# Reading the interface between a minibinder and an HPt domain

Target, an HPt (histidine-containing phosphotransfer) domain-containing protein from Bacillota: MSALLTDLRGRGCDIDSAMTRFLNNEEFYAKLYKKFVADPAFEGLGEALDTQDADLAFRHAHTLKGLTANMGLTPLYDLVVKIVEPLREGNCKPELKKIYDELMEQMKVYRILAARDGE

Starting minibinder, 67 residues: SEVERLRASFRRPVASLWRLFYVLVAKKSHGEAEKEEAREIEAEVKGVIAEEKRNLDEEVAEVLANS

Predicted complex (target, then binder):
Amino acid sequence: MSALLTDLRGRGCDIDSAMTRFLNNEEFYAKLYKKFVADPAFEGLGEALDTQDADLAFRHAHTLKGLTANMGLTPLYDLVVKIVEPLREGNCKPELKKIYDELMEQMKVYRILAARDGE
Amino acid sequence: SEVERLRASFRRPVASLWRLFYVLVAKKSHGEAEKEEAREIEAEVKGVIAEEKRNLDEEVAEVLANS
């Protein structure tokens, strides 16, 4: 198992389930993981929350929910669900920005793991 | 049946991989460098799928031979 997958499992990610979806190809998982951490939906969600555009925020958060679920990134998924559900109801509360800030704080670590992969 | 389980265990991940490739790579490839990278990743997706398809065919053949 690669260092990336070992690190992700140690952070509570469901890597065994994710690898079945990636046909047990660790190198391909890592390639898509690098695209994931750079996905523009992360910034798009923040901007939509800042402008209180609930529909746009929901679309970005829903994209991230699907991505985090499929890649087995459970700690990120759990935060994204807390953002998606109020937005599904059209509810753009100030608390969502606090959850988003926590998501982006965690993303700093996930982005570091992506930058180190392949060393 | 065991054959149906094996085929489903292949079909679902393949569909997921194409959806992930579309969302993460193809949908956002606008410049020439990005499009070239997308074609390279697409070829990798096809290669991964083709390898797993060969493994599936071998497993199905063994199940049928033993039934």

Two binder helices meet a mostly helical site. Target F22, F28, L32, F36 and L67 provide hydrophobic surface, as does target L23 on a loop, while target R21, K31, K35 and D39 supply charges.

All structures and outcomes here come from computation, and none has been measured. Each variant is compared with the parent sequence, the best design up to that point. Residues belong to the binder unless marked as the target's.

## Hydrophobic contacts and the start of helix 1

Q: V23 in helix 1 touches target L67, and V48 in helix 2 touches target L23, N25 and F28. Does V23Y/V48Q raise predicted binding?

A: It doesn't; it lowers it. Y23 only grazes the target, and Q48 loses target L23. Polar glutamine may suit that patch less than valine, though neither mutation is tested alone.

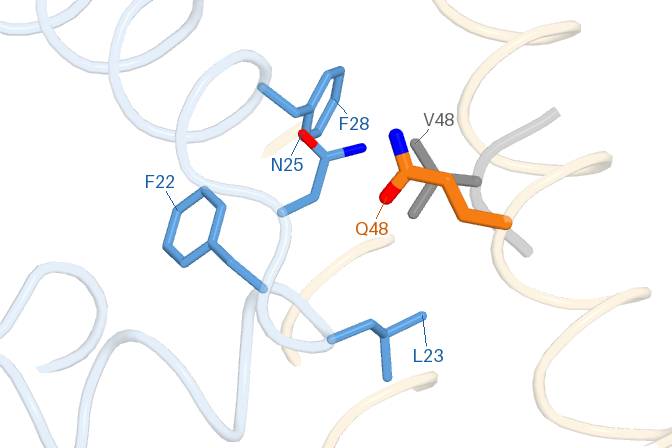
V48Q beside target F22, L23, N25 and F28, with the old side chain gray, the new one orange and target residues blue. The close-ups each come from a single predicted structure, whose polar contacts are dashed; some don't hold up in repeat predictions, and the text doesn't count them.

Q: L24 in helix 1 nestles among target L32, K35, F36 and L67, while E52 in helix 2 meets target L23. Is L24A/E52M a weaker or stronger partner?

A: Far weaker, the prediction suggests. No reliable bound arrangement emerges. Alanine plausibly leaves a hydrophobic hollow unfilled.

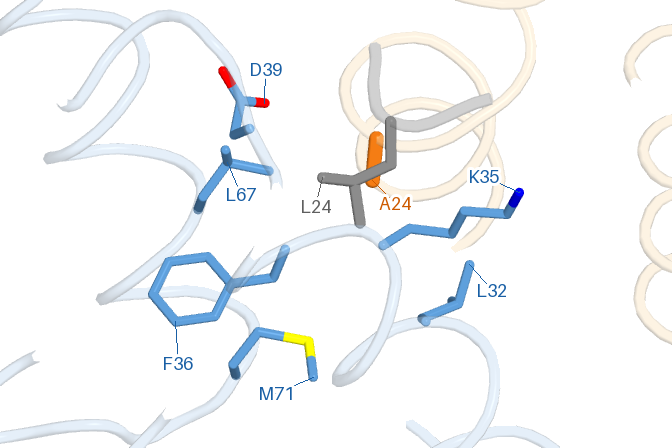
L24A among target L32, K35, F36 and L67.

Q: In helix 1, P13 rests on target R21 and L23, and S16 has no lasting contact. Is P13N/S16I expected to bind less or more avidly?

A: Far more avidly, and it becomes the parent sequence. N13 keeps proline's contacts and hydrogen-bonds to the backbone of target T20, while I16 reaches target R21 and N70. The added contacts may help, as may removing proline from a helix.

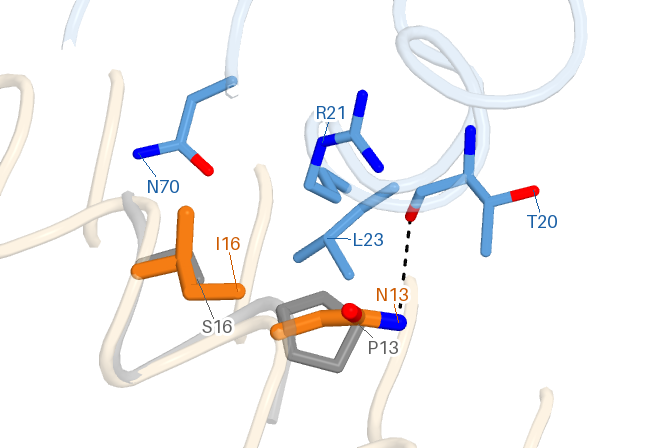
P13N/S16I beside target T20, R21, L23 and N70.

Q: N13 now bonds to target T20, and L24 sits against target L32, K35, F36 and L67. Should I prioritize N13W/L24M?

A: No; predicted binding falls steeply. The binder cannot be placed with confidence, so contacts cannot show whether bulky tryptophan or flexible methionine is responsible.

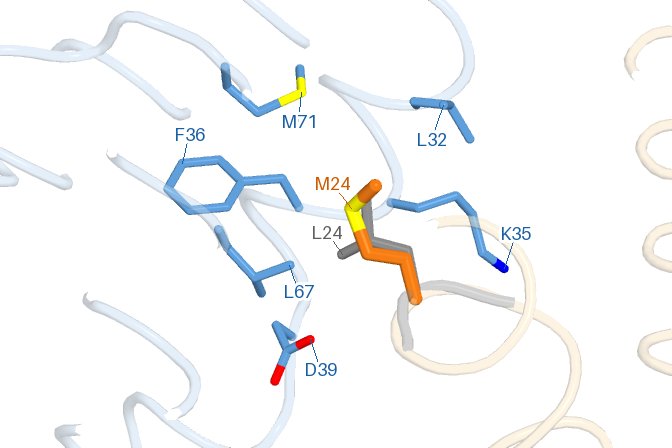
L24M among target L32, K35, F36 and L67.

## Around target T20, K31 and K35

Q: E44 in helix 2 lies on target F28 and forms a salt bridge with target K31; N13 bonds to target T20. Does N13Q/E44Y raise predicted binding?

A: It doesn't; it lowers it sharply. Q13 keeps only target L23. Y44 hydrogen-bonds to target N25 and E27, which may not repay the lost charge pair, and I16 and I41 lose some packing too.

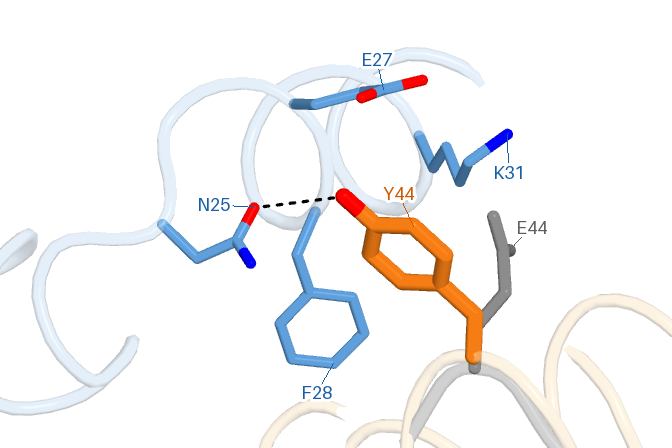
E44Y beside target N25, E27, F28 and K31.

Q: N13 meets target T20, R21 and L23, and I41 in helix 2 touches target F28 and K31. Is N13S/I41T a weaker or stronger partner?

A: Apparently neither, as modelled, so the parent sequence stays. Serine's hydroxyl probably stands in for asparagine's amide, since the backbone hydrogen bond survives. T41 loses target F28, while F10 gains target L23.

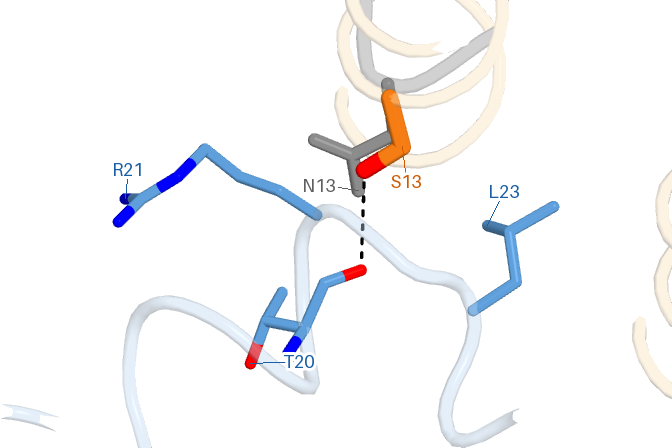
N13S beside target T20, R21 and L23.

Q: L24 contacts target L32, K35, F36 and L67, and E52 contacts target L23. Is L24K/E52D expected to bind less or more avidly?

A: Far less avidly, with no convincing complex. A likely reason is that lysine brings a positive charge into hydrophobic surroundings, next to target K35.

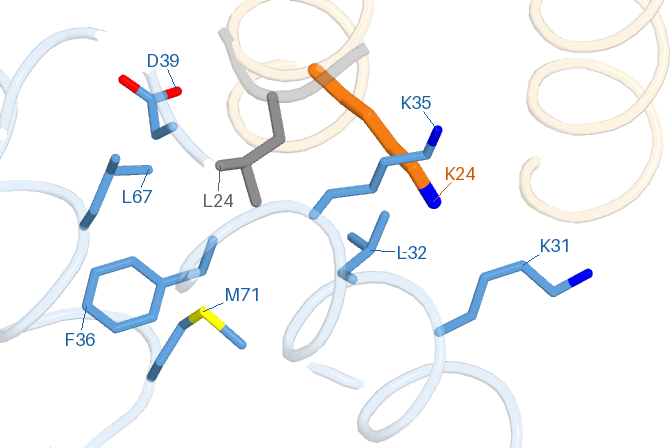
L24K, overlaid on the parent sequence's pose, among target L32, K35, F36 and L67.

Q: E37 in helix 2 forms a salt bridge with target K35, and N13 meets target T20, R21 and L23. Should I prioritize N13Q/E37Y?

A: No; computed binding drops greatly. Q13 keeps the backbone bond but loses its packing, Y37 merely leans on target K35, and I41 loses its contacts as the binder shifts. Either larger side chain could be disturbing the fit.

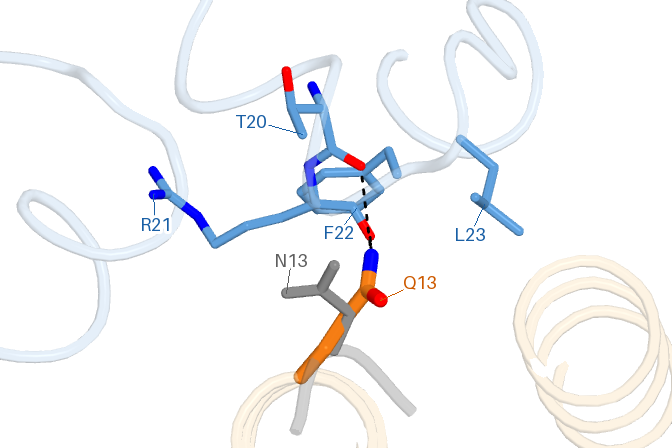
N13Q beside target T20, R21, F22 and L23.

Q: E37 and E44 pair with target K35 and K31, respectively. Does E37W/E44L raise predicted binding?

A: It doesn't; it lowers it greatly. W37 lies against both target lysines and L44 against target F28 and K31, but both salt bridges are gone. Hydrophobic contact seems a poor substitute for polar partners here.

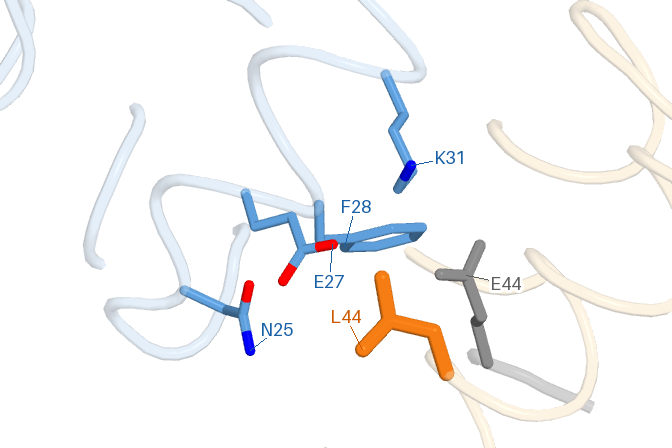
E44L beside target N25, E27, F28 and K31.

## Along helix 1

Q: L20 touches target F22 and N70, while S29, in the binder's loop, has no regular partner. Is L20V/S29A a weaker or stronger binder?

A: Stronger, the prediction suggests, and both mutations join the parent sequence. V20 keeps the same neighbors and A29 still has no lasting contact, but L24 gains target D39 and I49 gains target L23. Smaller valine may let the helices settle differently, though the loop change could also contribute.

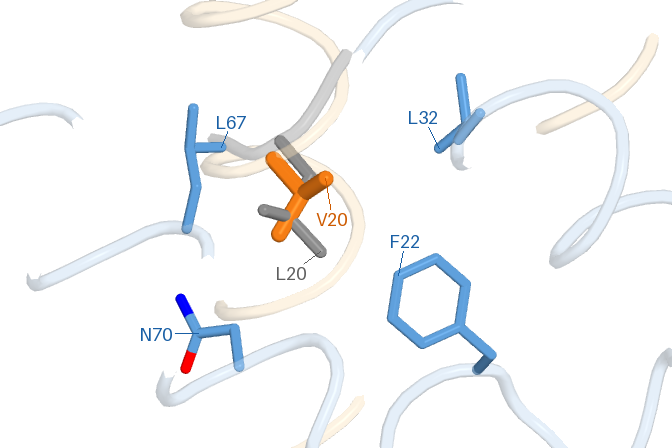
L20V beside target F22, L32, L67 and N70.

Q: N13 meets target T20 and R21, and L24 touches target L32, K35, F36, D39 and L67. Is N13D/L24K expected to bind less or more avidly?

A: Far less avidly. Once more, no dependable placement is found. L24K has now fared badly with different companions, which points to the cost of burying its charge.

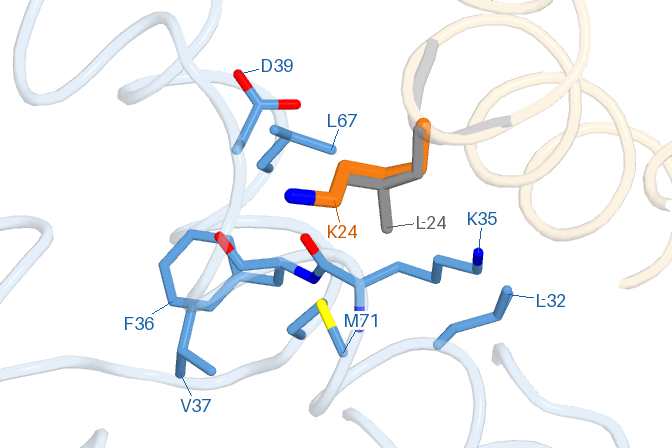
L24K, overlaid on the parent sequence's pose, among target L32, K35, F36, D39 and L67.

Q: V14 brushes target L23, while K28 forms a salt bridge with target D39 and touches target P40. Should I prioritize V14L/K28Y?

A: No; predicted binding falls sharply. L14 makes no lasting contact, and Y28 hydrogen-bonds to target D39. In helix 2, I41 loses target F28 and I49 loses target L23, hinting that added bulk unsettles the wider interface.

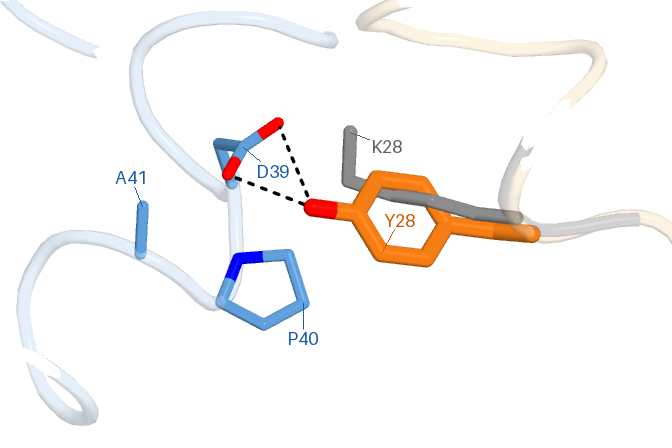
K28Y beside target D39, P40 and A41.

Q: L17 lies against target F22, L23 and F28, and V23 against target L67. Does L17E/V23Q raise predicted binding?

A: It doesn't; it lowers it steeply. The neighbors are unchanged, but charged and polar groups now face hydrophobic surface, probably shedding water without gaining bonds in return.

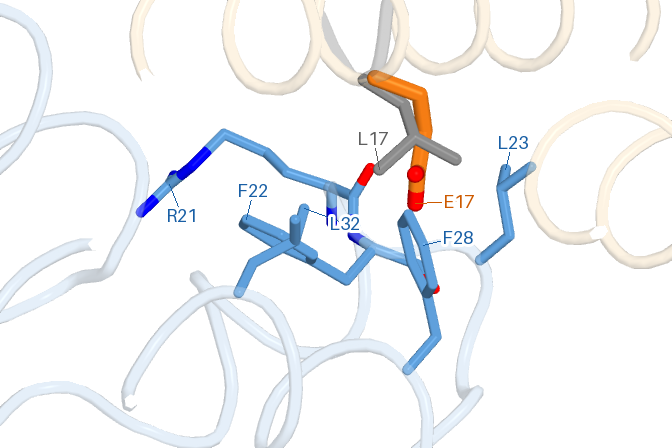
L17E beside target R21, F22, L23, F28 and L32.

## Helix 2 against target F28 and L23

Q: I41 and V45 both rest on target F28. Is I41V/V45I a weaker or stronger partner?

A: Weaker, as modelled. Both still touch that ring, while V25 replaces L24 in packing against target K35. These contacts do not clearly explain the decline.

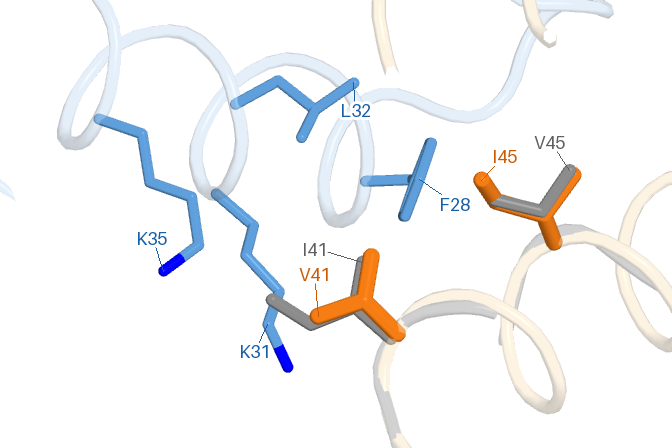
I41V/V45I beside target F28, K31, L32 and K35.

Q: V45 touches target F28, and E52 touches target L23. Is V45L/E52G expected to bind less or more avidly?

A: More avidly, and it becomes the parent sequence. L45 stays on target F28, and G52 scarcely reaches target L23. Helix 1 trades contacts: F10 gains target L23, L17 exchanges target F28 for target R21, and V20 exchanges target F22 for target L32. Leucine may fit the ring better, or removing an acid near target L23 may help.

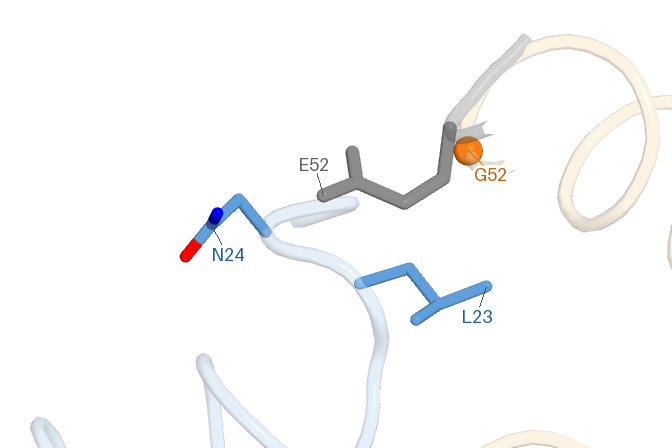
E52G beside target L23 and N24.

## The edges of the site

Q: N13 bonds to target T20 and touches target R21; K28 pairs with target D39. Should I prioritize N13F/K28R?

A: There is no particular reason to; predicted binding is about unchanged. R28 preserves the salt bridge. F13 spreads over target T20, R21 and L23, perhaps offsetting the lost hydrogen bond.

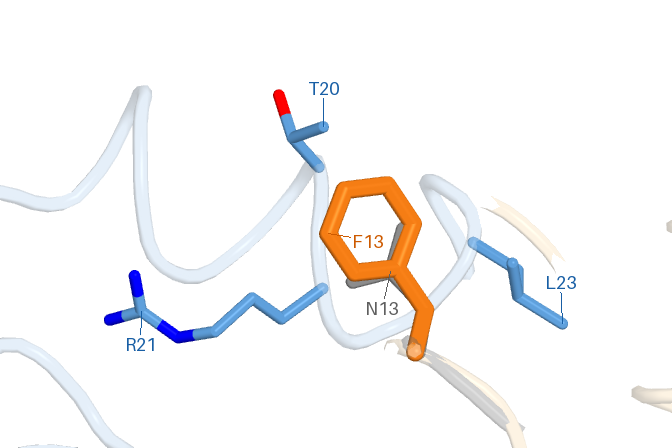
N13F beside target T20, R21 and L23.

Q: N13 meets target T20 and R21, and E37 pairs with target K35. Does N13Y/E37Q raise predicted binding?

A: It doesn't; it stays roughly flat. Y13 packs as phenylalanine does, and Q37 hydrogen-bonds to target K35, suggesting that a neutral polar partner can serve this lysine.

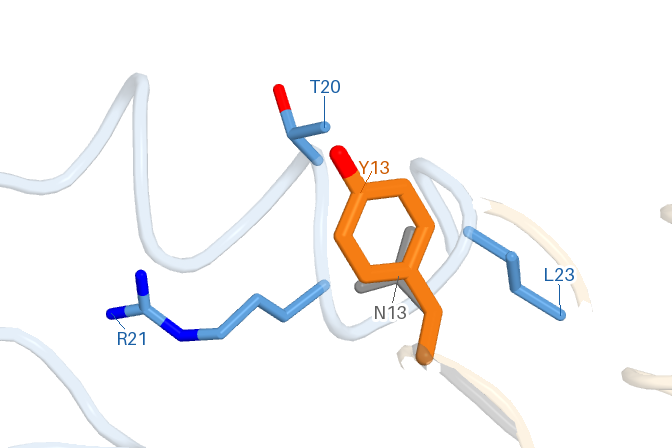
N13Y beside target T20, R21 and L23.

Q: V23 touches target L67, and I49 in helix 2 now only skims target L23. Is V23Y/I49W a weaker or stronger partner?

A: Apparently neither, by prediction. Y23 touches target T63 and L67, while W49 remains marginal. Tyrosine's acceptance here casts suspicion on V48Q in the earlier pairing, although the parent sequence differs.

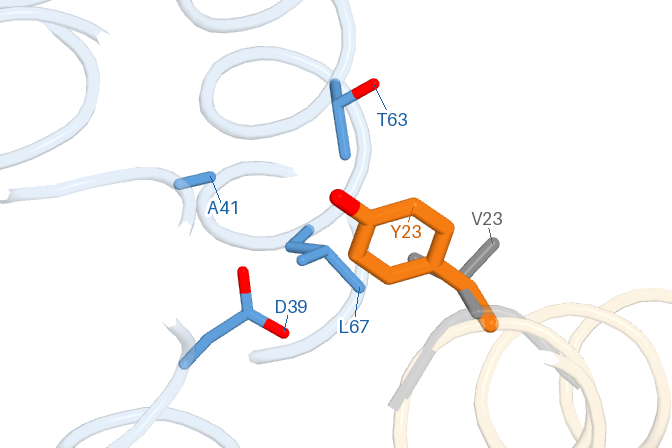
V23Y beside target D39, A41, T63 and L67.

Q: N13 meets target T20 and R21, and K28 contacts target D39 and P40. Is N13S/K28P expected to bind less or more avidly?

A: About equally avidly, so the parent sequence stays. S13 retains the backbone bond, while P28 has no lasting contact. The salt bridge at this end of helix 1 therefore seems dispensable, and its loss is unlikely to explain V14L/K28Y.

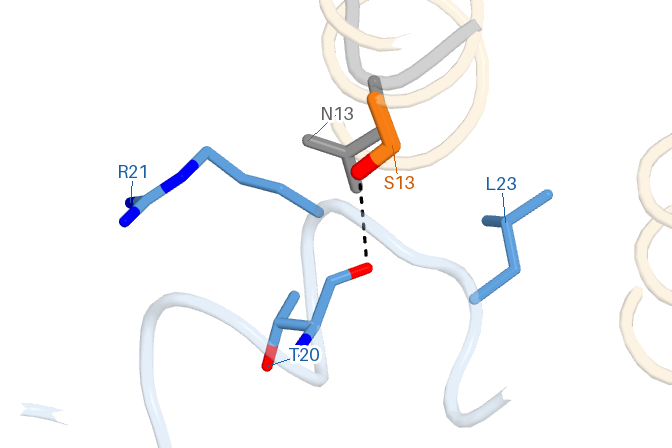
N13S beside target T20, R21 and L23.

## The whole interface

The best design carries P13N/S16I/L20V/S29A/V45L/E52G. It has a confidently modelled interface and is predicted to bind far better than the start.

Its sequence: SEVERLRASFRRNVAILWRVFYVLVAKKAHGEAEKEEAREIEAELKGVIAEGKRNLDEEVAEVLANS

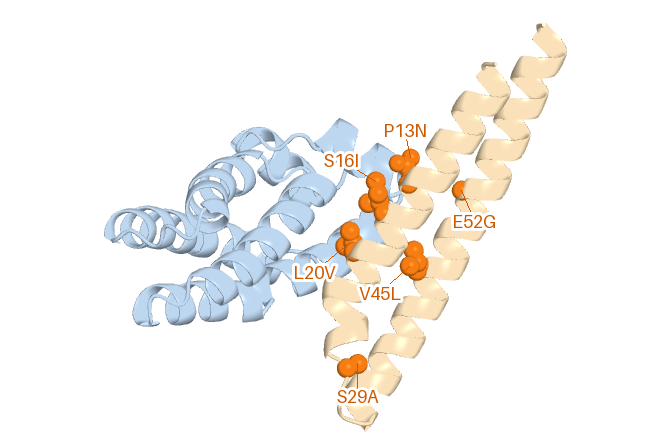
The final complex, with the target pale blue, the binder pale orange and side chains that differ from the start as orange spheres.

Because mutations come in pairs, preferences at single positions remain inferences. On helix 1, the predictions favor leucine at 24 against target L32, F36 and L67, supported by hydrophobic I16, L17, V20 and V23. On helix 2, they favor I41, L45 and V48 around target F28. A29 and G52 accompany gains while making little contact themselves.

At position 13, they favor asparagine or serine bonding to the backbone of target T20, or phenylalanine or tyrosine lying over it. They also favor glutamate at 44 for target K31, and glutamate or glutamine at 37 for target K35. Position 28 accepts lysine, arginine or proline.

The predictions argue against alanine, methionine or lysine at 24, glutamine or tryptophan at 13, the V14L/K28Y and I41V/V45I pairs, strongly polar residues at 17, 23 and 48, and aromatic or hydrophobic replacements for the acids facing the target's lysines.